Interviewer: The target is Immunity protein 53 from Actinomycetes, possibly a single domain of it.

Target sequence: MNVESLPEWLTRIGVPDDVVSIGEEADQRWCLLADEDGKGHEVFWQEQGNRYDWARFDDESVACHYLFGRLAWAQVARGSLTVPTA

Starting minibinder: DDYVYLTIKITIEKDDDGDYYLYIAAKIAIKKNGKVTYYYLLAIARREGDLYYAKLYIYDENGNVIREFGMETEKIEHIFYYFFGYLLSLAQ

Designer: All the structures and binding effects here are computed predictions, not experimental measurements.

Interviewer: The first step is D2N/L88I. What do those binder residues touch?

Designer: Asp2 grazes the target's Thr85 and Ala86, and Leu88, in the binder's helix, rests on target Phe68. Predicted affinity is about unchanged, so the starting design stays. Asn2 only brushes the target, while Ile88 keeps Phe68 and adds target Val83. Either branched hydrocarbon seems to suit this nonpolar patch.

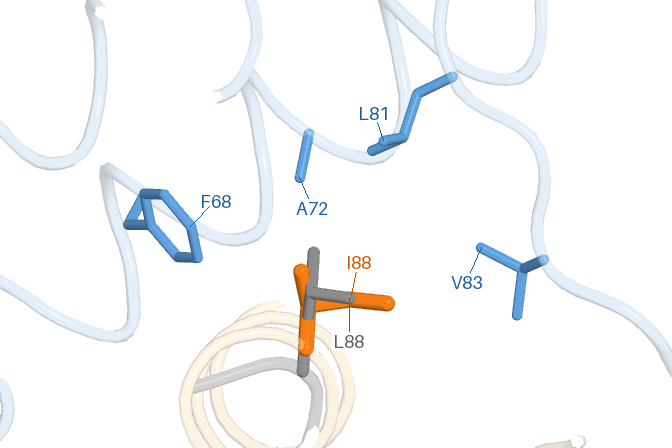
L88I is shown with target Phe68, Ala72, Leu81 and Val83, with the old side chain gray, the new one orange and target residues blue. In every panel, a dashed line is a polar contact in that particular model; the discussion ignores those that don't recur across predictions.

Interviewer: What about L51Y/R67L/M71Q, all in binder strands?

Designer: Leu51 lies against the target's Trp54, Arg67 grazes its His65, and Met71 sits against its Phe57 and Tyr66. The variant is predicted to bind far more weakly. Tyr51 and Leu67 find no stable contact. Gln71 keeps Phe57 and hydrogen-bonds to the backbone of target Arg56, but loses Tyr66. Losing nonpolar contact with two aromatic rings probably contributes.

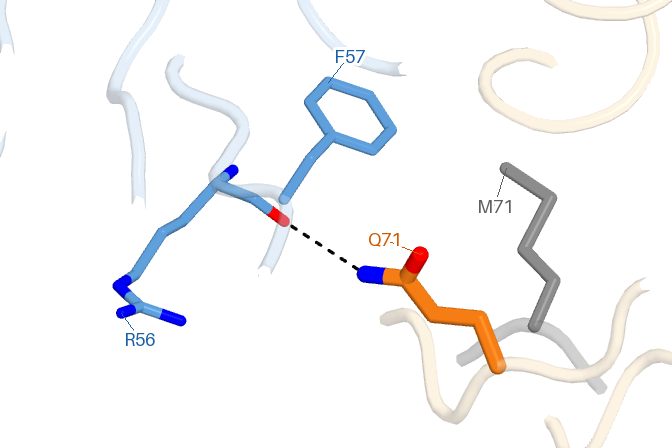
M71Q is shown with target Arg56 and Phe57, the old binder overlaid on the new pose.

Interviewer: And K75Q/G85K?

Designer: The binder's Lys75 forms a salt bridge with target Asp53, and its Gly85 lightly touches target His65, Phe68 and Gly69. Predicted affinity falls sharply. The complex has no reliable placement, so I can't describe new contacts. Glycine lets helices approach closely, and lysine may simply not fit there.

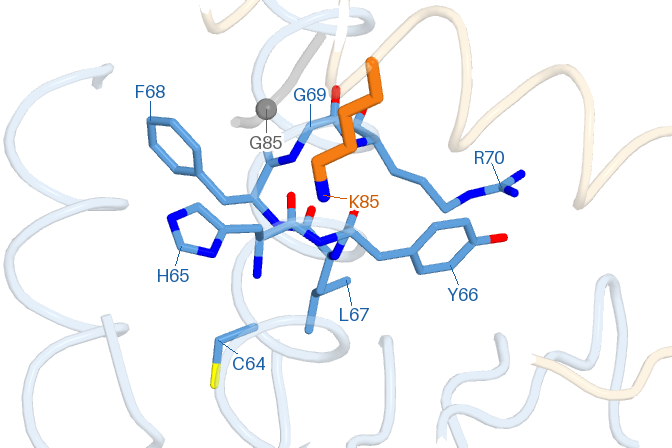
G85K is shown with target Cys64 through Arg70, the variant overlaid on the earlier pose.

Interviewer: How does Y86H/S89Y fare in the binder's helix?

Designer: Tyr86 leans on the target's His65, while Ser89 hydrogen-bonds to it and touches target Trp9. Predicted affinity holds about level, and neither mutation is kept. His86 still meets His65. Tyr89 loses the hydrogen bond but contacts the target's Met1, Trp9 and His65, so there appears to be room for a ring.

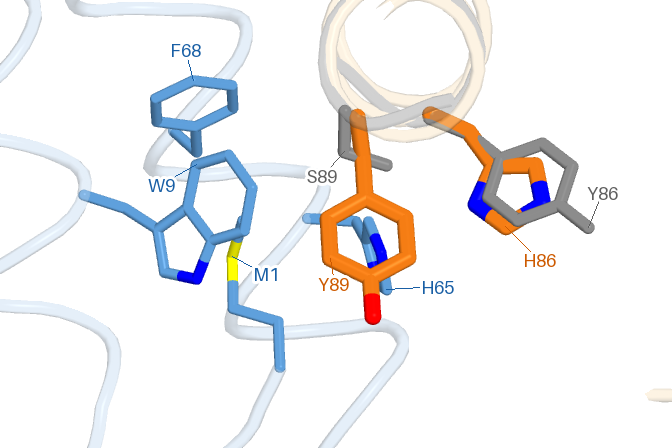
S89Y and Y86H are shown with target Met1, Trp9, His65 and Phe68.

Interviewer: What happens with R67T/H78Y?

Designer: The binder's Arg67 only skims target His65, and its His78 rests on target Asp53. The variant is predicted to bind about as tightly, and isn't adopted. Thr67 brushes target Val62. Tyr78 hydrogen-bonds to Asp53 and reaches target Tyr66 and Arg70, but binder Lys75 loses its salt bridge to Asp53. Gain and loss may cancel.

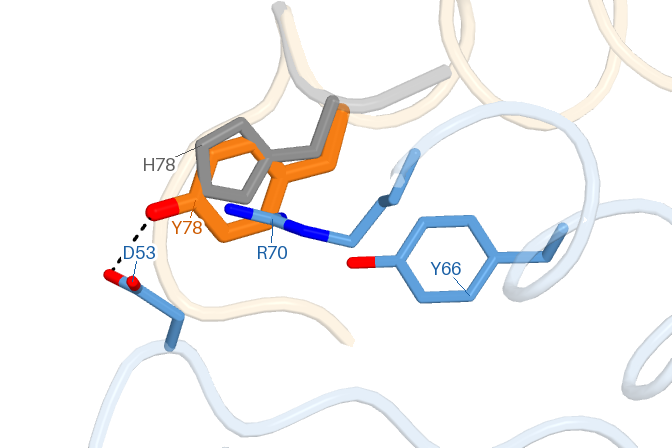
H78Y is shown with target Asp53, Tyr66 and Arg70.

Interviewer: Next comes E74G/Y81S/Q92G.

Designer: Glu74, in a binder loop, touches target Trp54 and sits near the like charge of target Asp53. Tyr81 spans the target's Tyr66, Gly69, Arg70 and Trp73, and Gln92 meets its Trp9. Predicted affinity falls. Both glycines make only glancing contact, Ser81 retains just Tyr66 and Arg70, and binder Phe80 loses Trp73 too. The smaller residues probably leave too much surface uncovered.

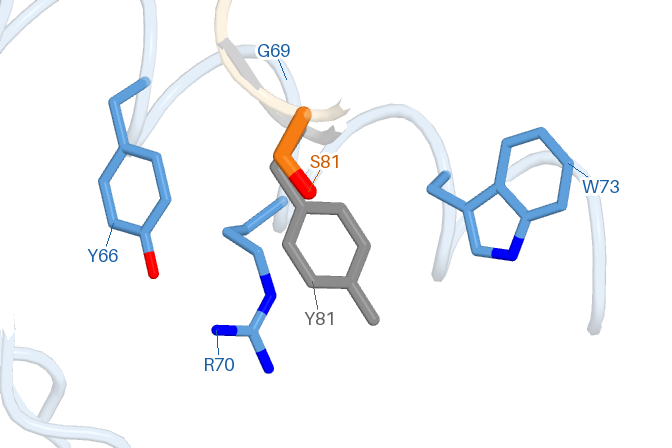
Y81S is shown with target Tyr66, Gly69, Arg70 and Trp73.

Interviewer: And Y3L/S89H?

Designer: Tyr3, in the binder's first strand, brushes target Thr85, and Ser89 meets target Trp9 and His65. There's no real change in predicted affinity, so the starting design remains the best design so far. Leu3 settles against target Thr85 and Ala86. His89 preserves serine's contacts, hydrogen bond included, and adds target Met1, while binder Arg67 pairs with target Asp59. These additions don't explain the flat result.

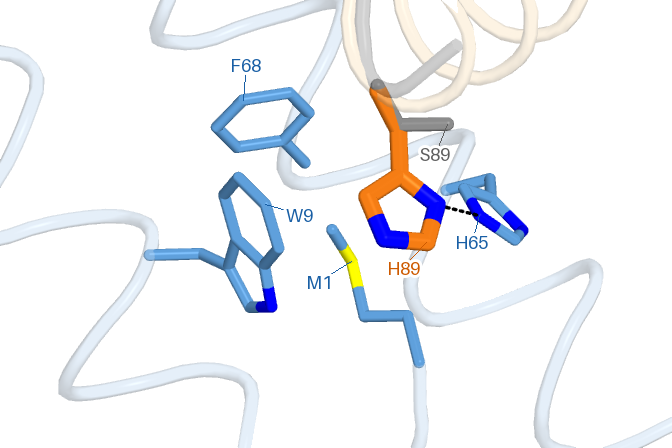
S89H is shown with target Met1, Trp9, His65 and Phe68.

Interviewer: What does R67H/Y82D do?

Designer: The binder's Arg67 has its slight contact with target His65, and Tyr82 covers the target's Val62, His65 and Tyr66. This variant is predicted to bind more weakly. His67 skims Val62, and Asp82 reaches only Tyr66, touching it and hydrogen-bonding to its backbone. A short, charged side chain is probably a poor replacement for a ring on this largely nonpolar surface.

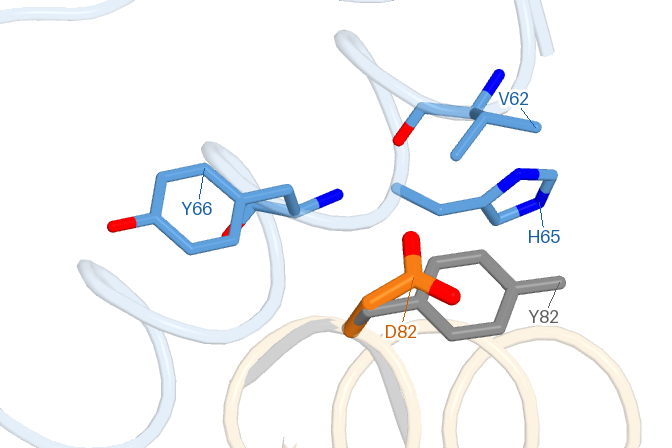
Y82D is shown with target Val62, His65 and Tyr66.

Interviewer: How about V4M/G85T?

Designer: The binder's Val4 grazes target Pro84, and Gly85 lies close to target His65, Phe68 and Gly69. Predicted affinity drops steeply. Met4 has no lasting contact. Thr85 touches His65 and Phe68 and hydrogen-bonds to the target backbone, yet binder Phe80, Tyr86 and Leu88 all lose contacts. As with lysine, I suspect a side chain here wedges the helices apart, though neither mutation comes alone.

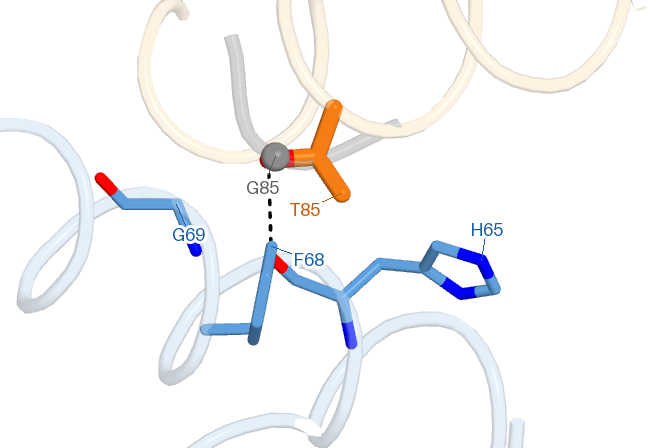
G85T is shown with target His65, Phe68 and Gly69.

Interviewer: Then there's V4N/G70K.

Designer: The binder's Val4 just reaches target Pro84, and Gly70, in the fifth strand, makes backbone hydrogen bonds with target Asp58. The variant is predicted to bind more tightly and becomes the best design so far. Lys70 keeps those bonds and lays its side chain against Asp58, where a positive charge plausibly helps. Asn4 skims target Pro84, Thr85 and Ala86. Binder Arg67 also gains a salt bridge to target Asp59, and binder Glu74 gains hydrogen bonds to the target backbone. I can't separate the mutations' contributions.

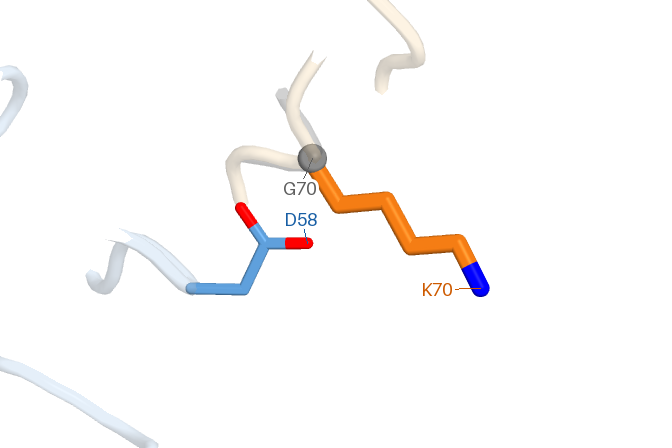
G70K is shown with target Asp58.

Interviewer: Building on that, what about T11K/Y82F?

Designer: The binder's Thr11 has no regular partner on the target, while Tyr82 covers target Val62, His65 and Tyr66. Predicted affinity hardly moves, and the pair isn't kept. Lys11 makes no stable contact, and Phe82 retains all of tyrosine's. Alongside the aspartate result, this suggests the ring matters more than its hydroxyl.

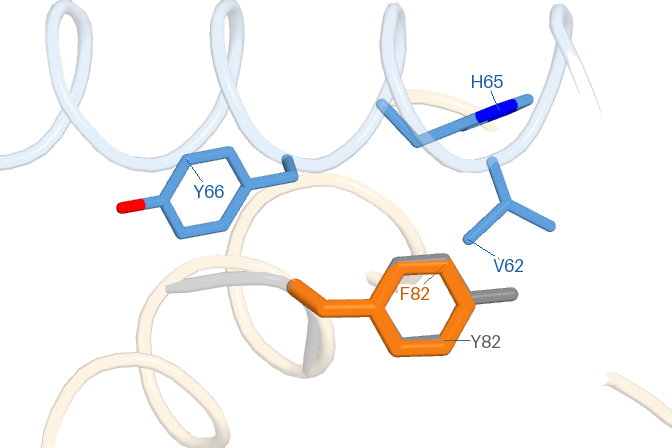
Y82F is shown with target Val62, His65 and Tyr66.

Interviewer: And F69N/T73W/F80Y?

Designer: The binder's Phe69, Thr73 and Phe80 touch the target's Val62, Ala55 and Trp73, respectively. The variant is predicted to bind much more weakly. The binder shifts: Asn69 loses contact, its new Trp73 lands on target Phe57 and Val62, and its Leu51 leaves target Trp54. Tyr80 keeps phenylalanine's partner. The bulky tryptophan may force the move, with the loss of Phe69 adding to the cost.

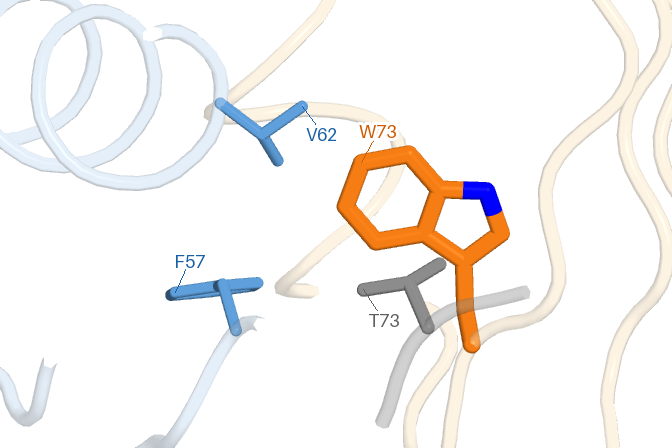
T73W is shown with target Phe57 and Val62, the old binder overlaid on the new pose.

Interviewer: Where does F69L/E74R/S89V lead?

Designer: The binder's Phe69 meets target Val62, Glu74 touches target Trp54 and hydrogen-bonds to the backbone there, and Ser89 contacts target Trp9 and His65. Predicted affinity falls. Leu69 keeps Val62, and Val89 trades serine's hydrogen bond for contact with target Phe68. Arg74 only grazes Trp54, and binder Arg67 loses its salt bridge. Those losses may contribute. Putting a positive charge near target Asp53 evidently isn't enough.

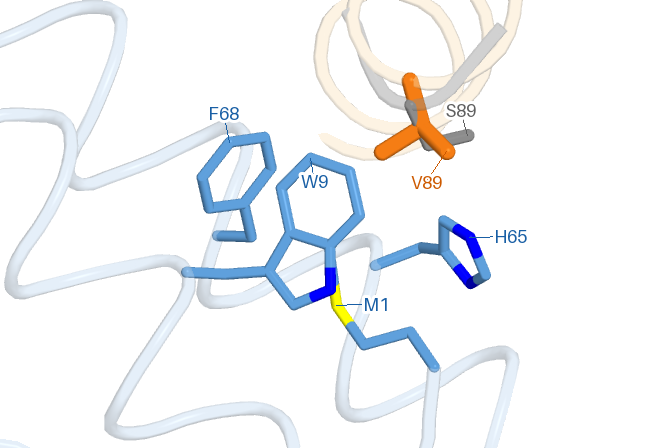
S89V is shown with target Met1, Trp9, His65 and Phe68.

Interviewer: What about F69M/M71R/F84D?

Designer: The binder's Phe69 touches target Val62, Met71 meets target Phe57 and Tyr66, and Phe84 nestles among target Gly69, Ala72, Trp73, Val76 and Val83. Predicted affinity falls a long way, and the arrangement is too uncertain to assign contacts. Two charges replace nonpolar side chains, and stripping water from them to bury them is likely costly.

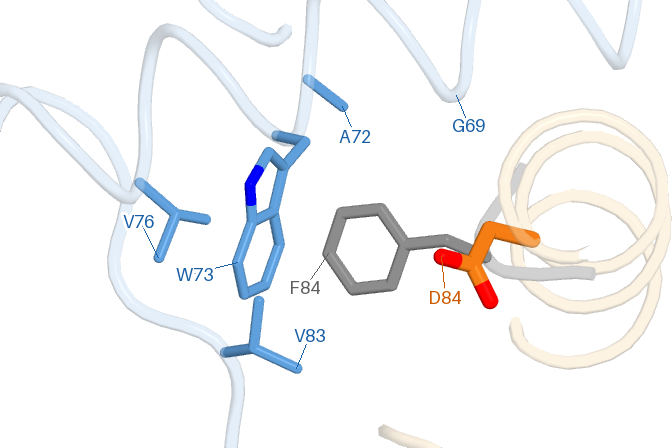
F84D is shown with target Gly69, Ala72, Trp73, Val76 and Val83, the variant overlaid on the earlier pose.

Interviewer: Next is L42D/R67K/S89V.

Designer: The binder's Leu42 has no consistent target contact, Arg67 pairs with target Asp59, and Ser89 meets target Trp9 and His65. Predicted affinity rises, making this the best design so far. Asp42 doesn't engage the target. Lys67 keeps the salt bridge and adds target Val62, while Val89 touches Trp9, His65 and target Phe68. Binder Asn4 gains a hydrogen bond to target Pro84's backbone, though binder Glu74 loses its backbone bonds. Extra nonpolar contact may help, but S89V also appears in the previous weaker variant with E74R, so it can't take the credit alone.

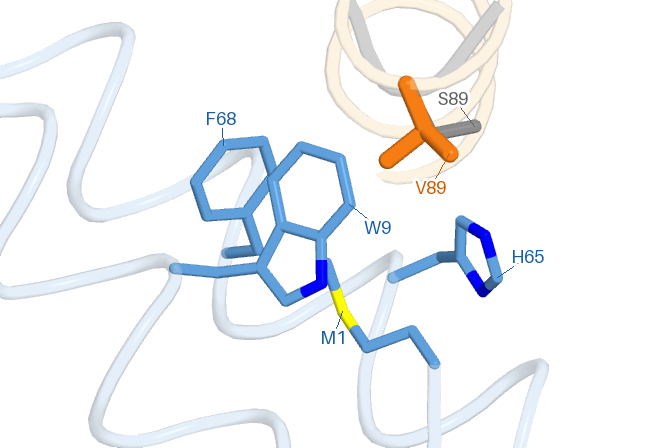
S89V is shown with target Met1, Trp9, His65 and Phe68.

Interviewer: From there, how does F80L/L87T do?

Designer: Both sit in the binder's helix, where Phe80 leans on target Trp73 and Leu87 has no stable target contact. The variant is predicted to bind more weakly. Neither new residue holds a contact, and binder Phe84 loses target Val76. Losing Trp73 may matter, or threonine, which favors helices less than leucine, may unsettle the binder.

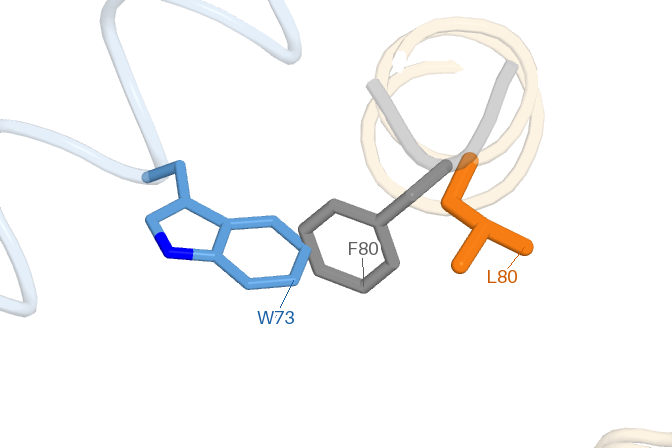
F80L is shown with target Trp73.

Interviewer: And D2M/F80I?

Designer: The binder's Asp2 brushes target Pro84, and Phe80 again starts against target Trp73. Predicted affinity stays about the same, so nothing carries forward. Met2 finds no partner, but Ile80 keeps Trp73. Binder Phe84 loses target Val76 here too, so that loss alone probably doesn't explain the leucine result. Position 80 seems able to do without a ring if it still reaches Trp73.

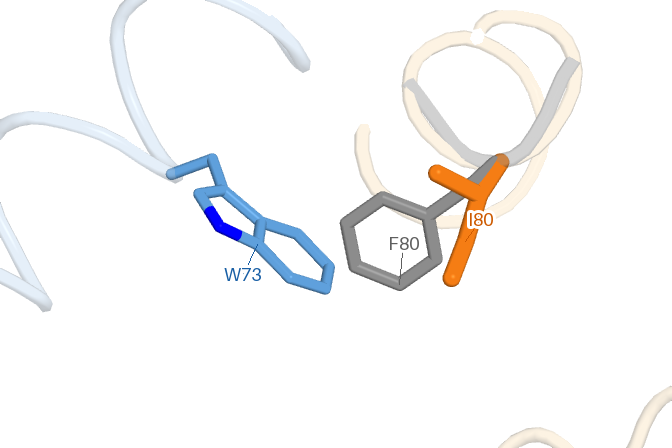
F80I is shown with target Trp73.

Interviewer: What happens with Y81R/L88E?

Designer: The binder's Tyr81 spans target Tyr66, Gly69, Arg70 and Trp73, and Leu88 rests on target Phe68 and Val83. This variant is predicted to bind far more weakly. Arg81 merely brushes Trp73, Glu88 holds no contact, and binder Phe80 loses Trp73. Charged groups probably suit this hydrophobic face poorly, and arginine may also be repelled by target Arg70.

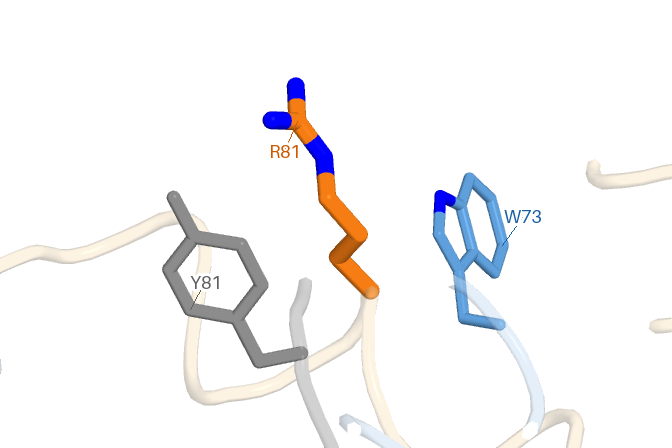
Y81R is shown with target Trp73, the old binder overlaid on the new pose.

Interviewer: And E72D/Y81W/V89H?

Designer: The binder's Glu72 touches target Trp54 and Arg56, holding the latter by a salt bridge and backbone pairing. Tyr81 lies across the target helix, and Val89 meets target Trp9, His65 and Phe68. Predicted affinity falls heavily. Asp72 keeps the bonds but fits less closely against Arg56. Trp81 loses target Gly69, and binder Phe80 and Phe84 lose contacts too. His89 gives up Phe68 for target Met1 and a hydrogen bond to His65. Since histidine is tolerated there earlier, I suspect tryptophan's bulk, though the shorter aspartate may contribute.

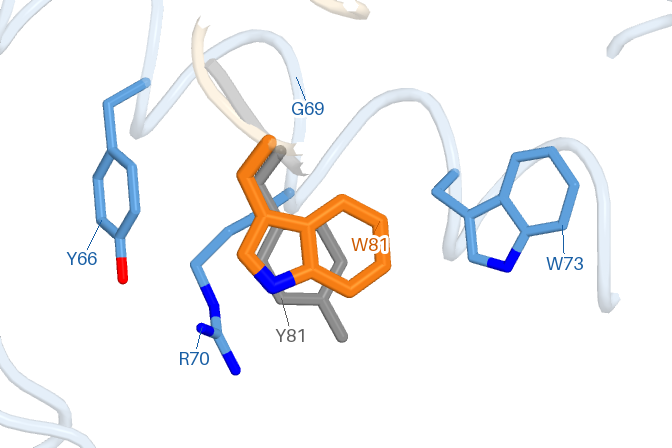
Y81W is shown with target Tyr66, Gly69, Arg70 and Trp73.

Interviewer: Which design comes out best overall?

Designer: The one carrying V4N/L42D/R67K/G70K/S89V. It's predicted to bind far more tightly than the start, with a confidently modelled interface.

Final sequence: DDYNYLTIKITIEKDDDGDYYLYIAAKIAIKKNGKVTYYYLDAIARREGDLYYAKLYIYDENGNVIKEFKMETEKIEHIFYYFFGYLLVLAQ

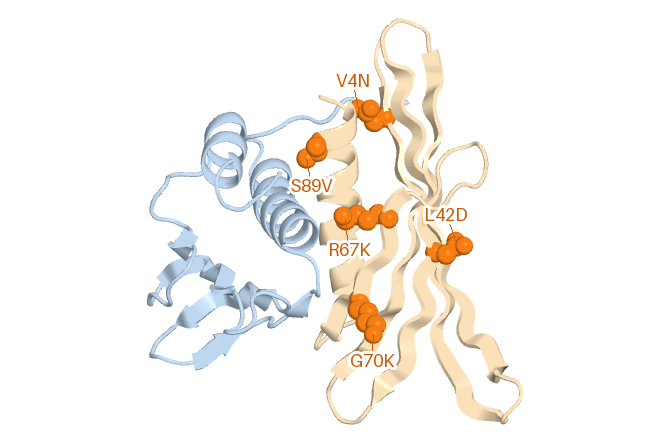
The final complex is shown with the target pale blue, the binder pale orange and the side chains that differ from the start as orange spheres.

Interviewer: So what does this target want from a binder?

Designer: The predictions favor a close-fitting, largely nonpolar helix against the target's helix from Val62 to Val76. On the binder, that means tyrosine at 81, an aromatic ring at 82, phenylalanine at 84 and glycine at 85. Position 80 should reach target Trp73, and 88 suits leucine or isoleucine. Position 89 is more permissive, with valine in the best design.

They also favor a binder strand pairing with target Arg56 and Asp58. Glu72 and Lys67 form salt bridges with target Arg56 and Asp59, and Lys70 lies against Asp58. The binder's Leu51, Phe69 and Met71 supply nonpolar contact with target Trp54, Val62, Phe57 and Tyr66, while its Tyr3 and Asn4 hold the target's tail.

They disfavor charges at binder positions 71, 81, 82, 84 and 88, a side chain at 85, and tryptophan at 73 or 81. Because the mutations come in groups, each of these preferences is an inference.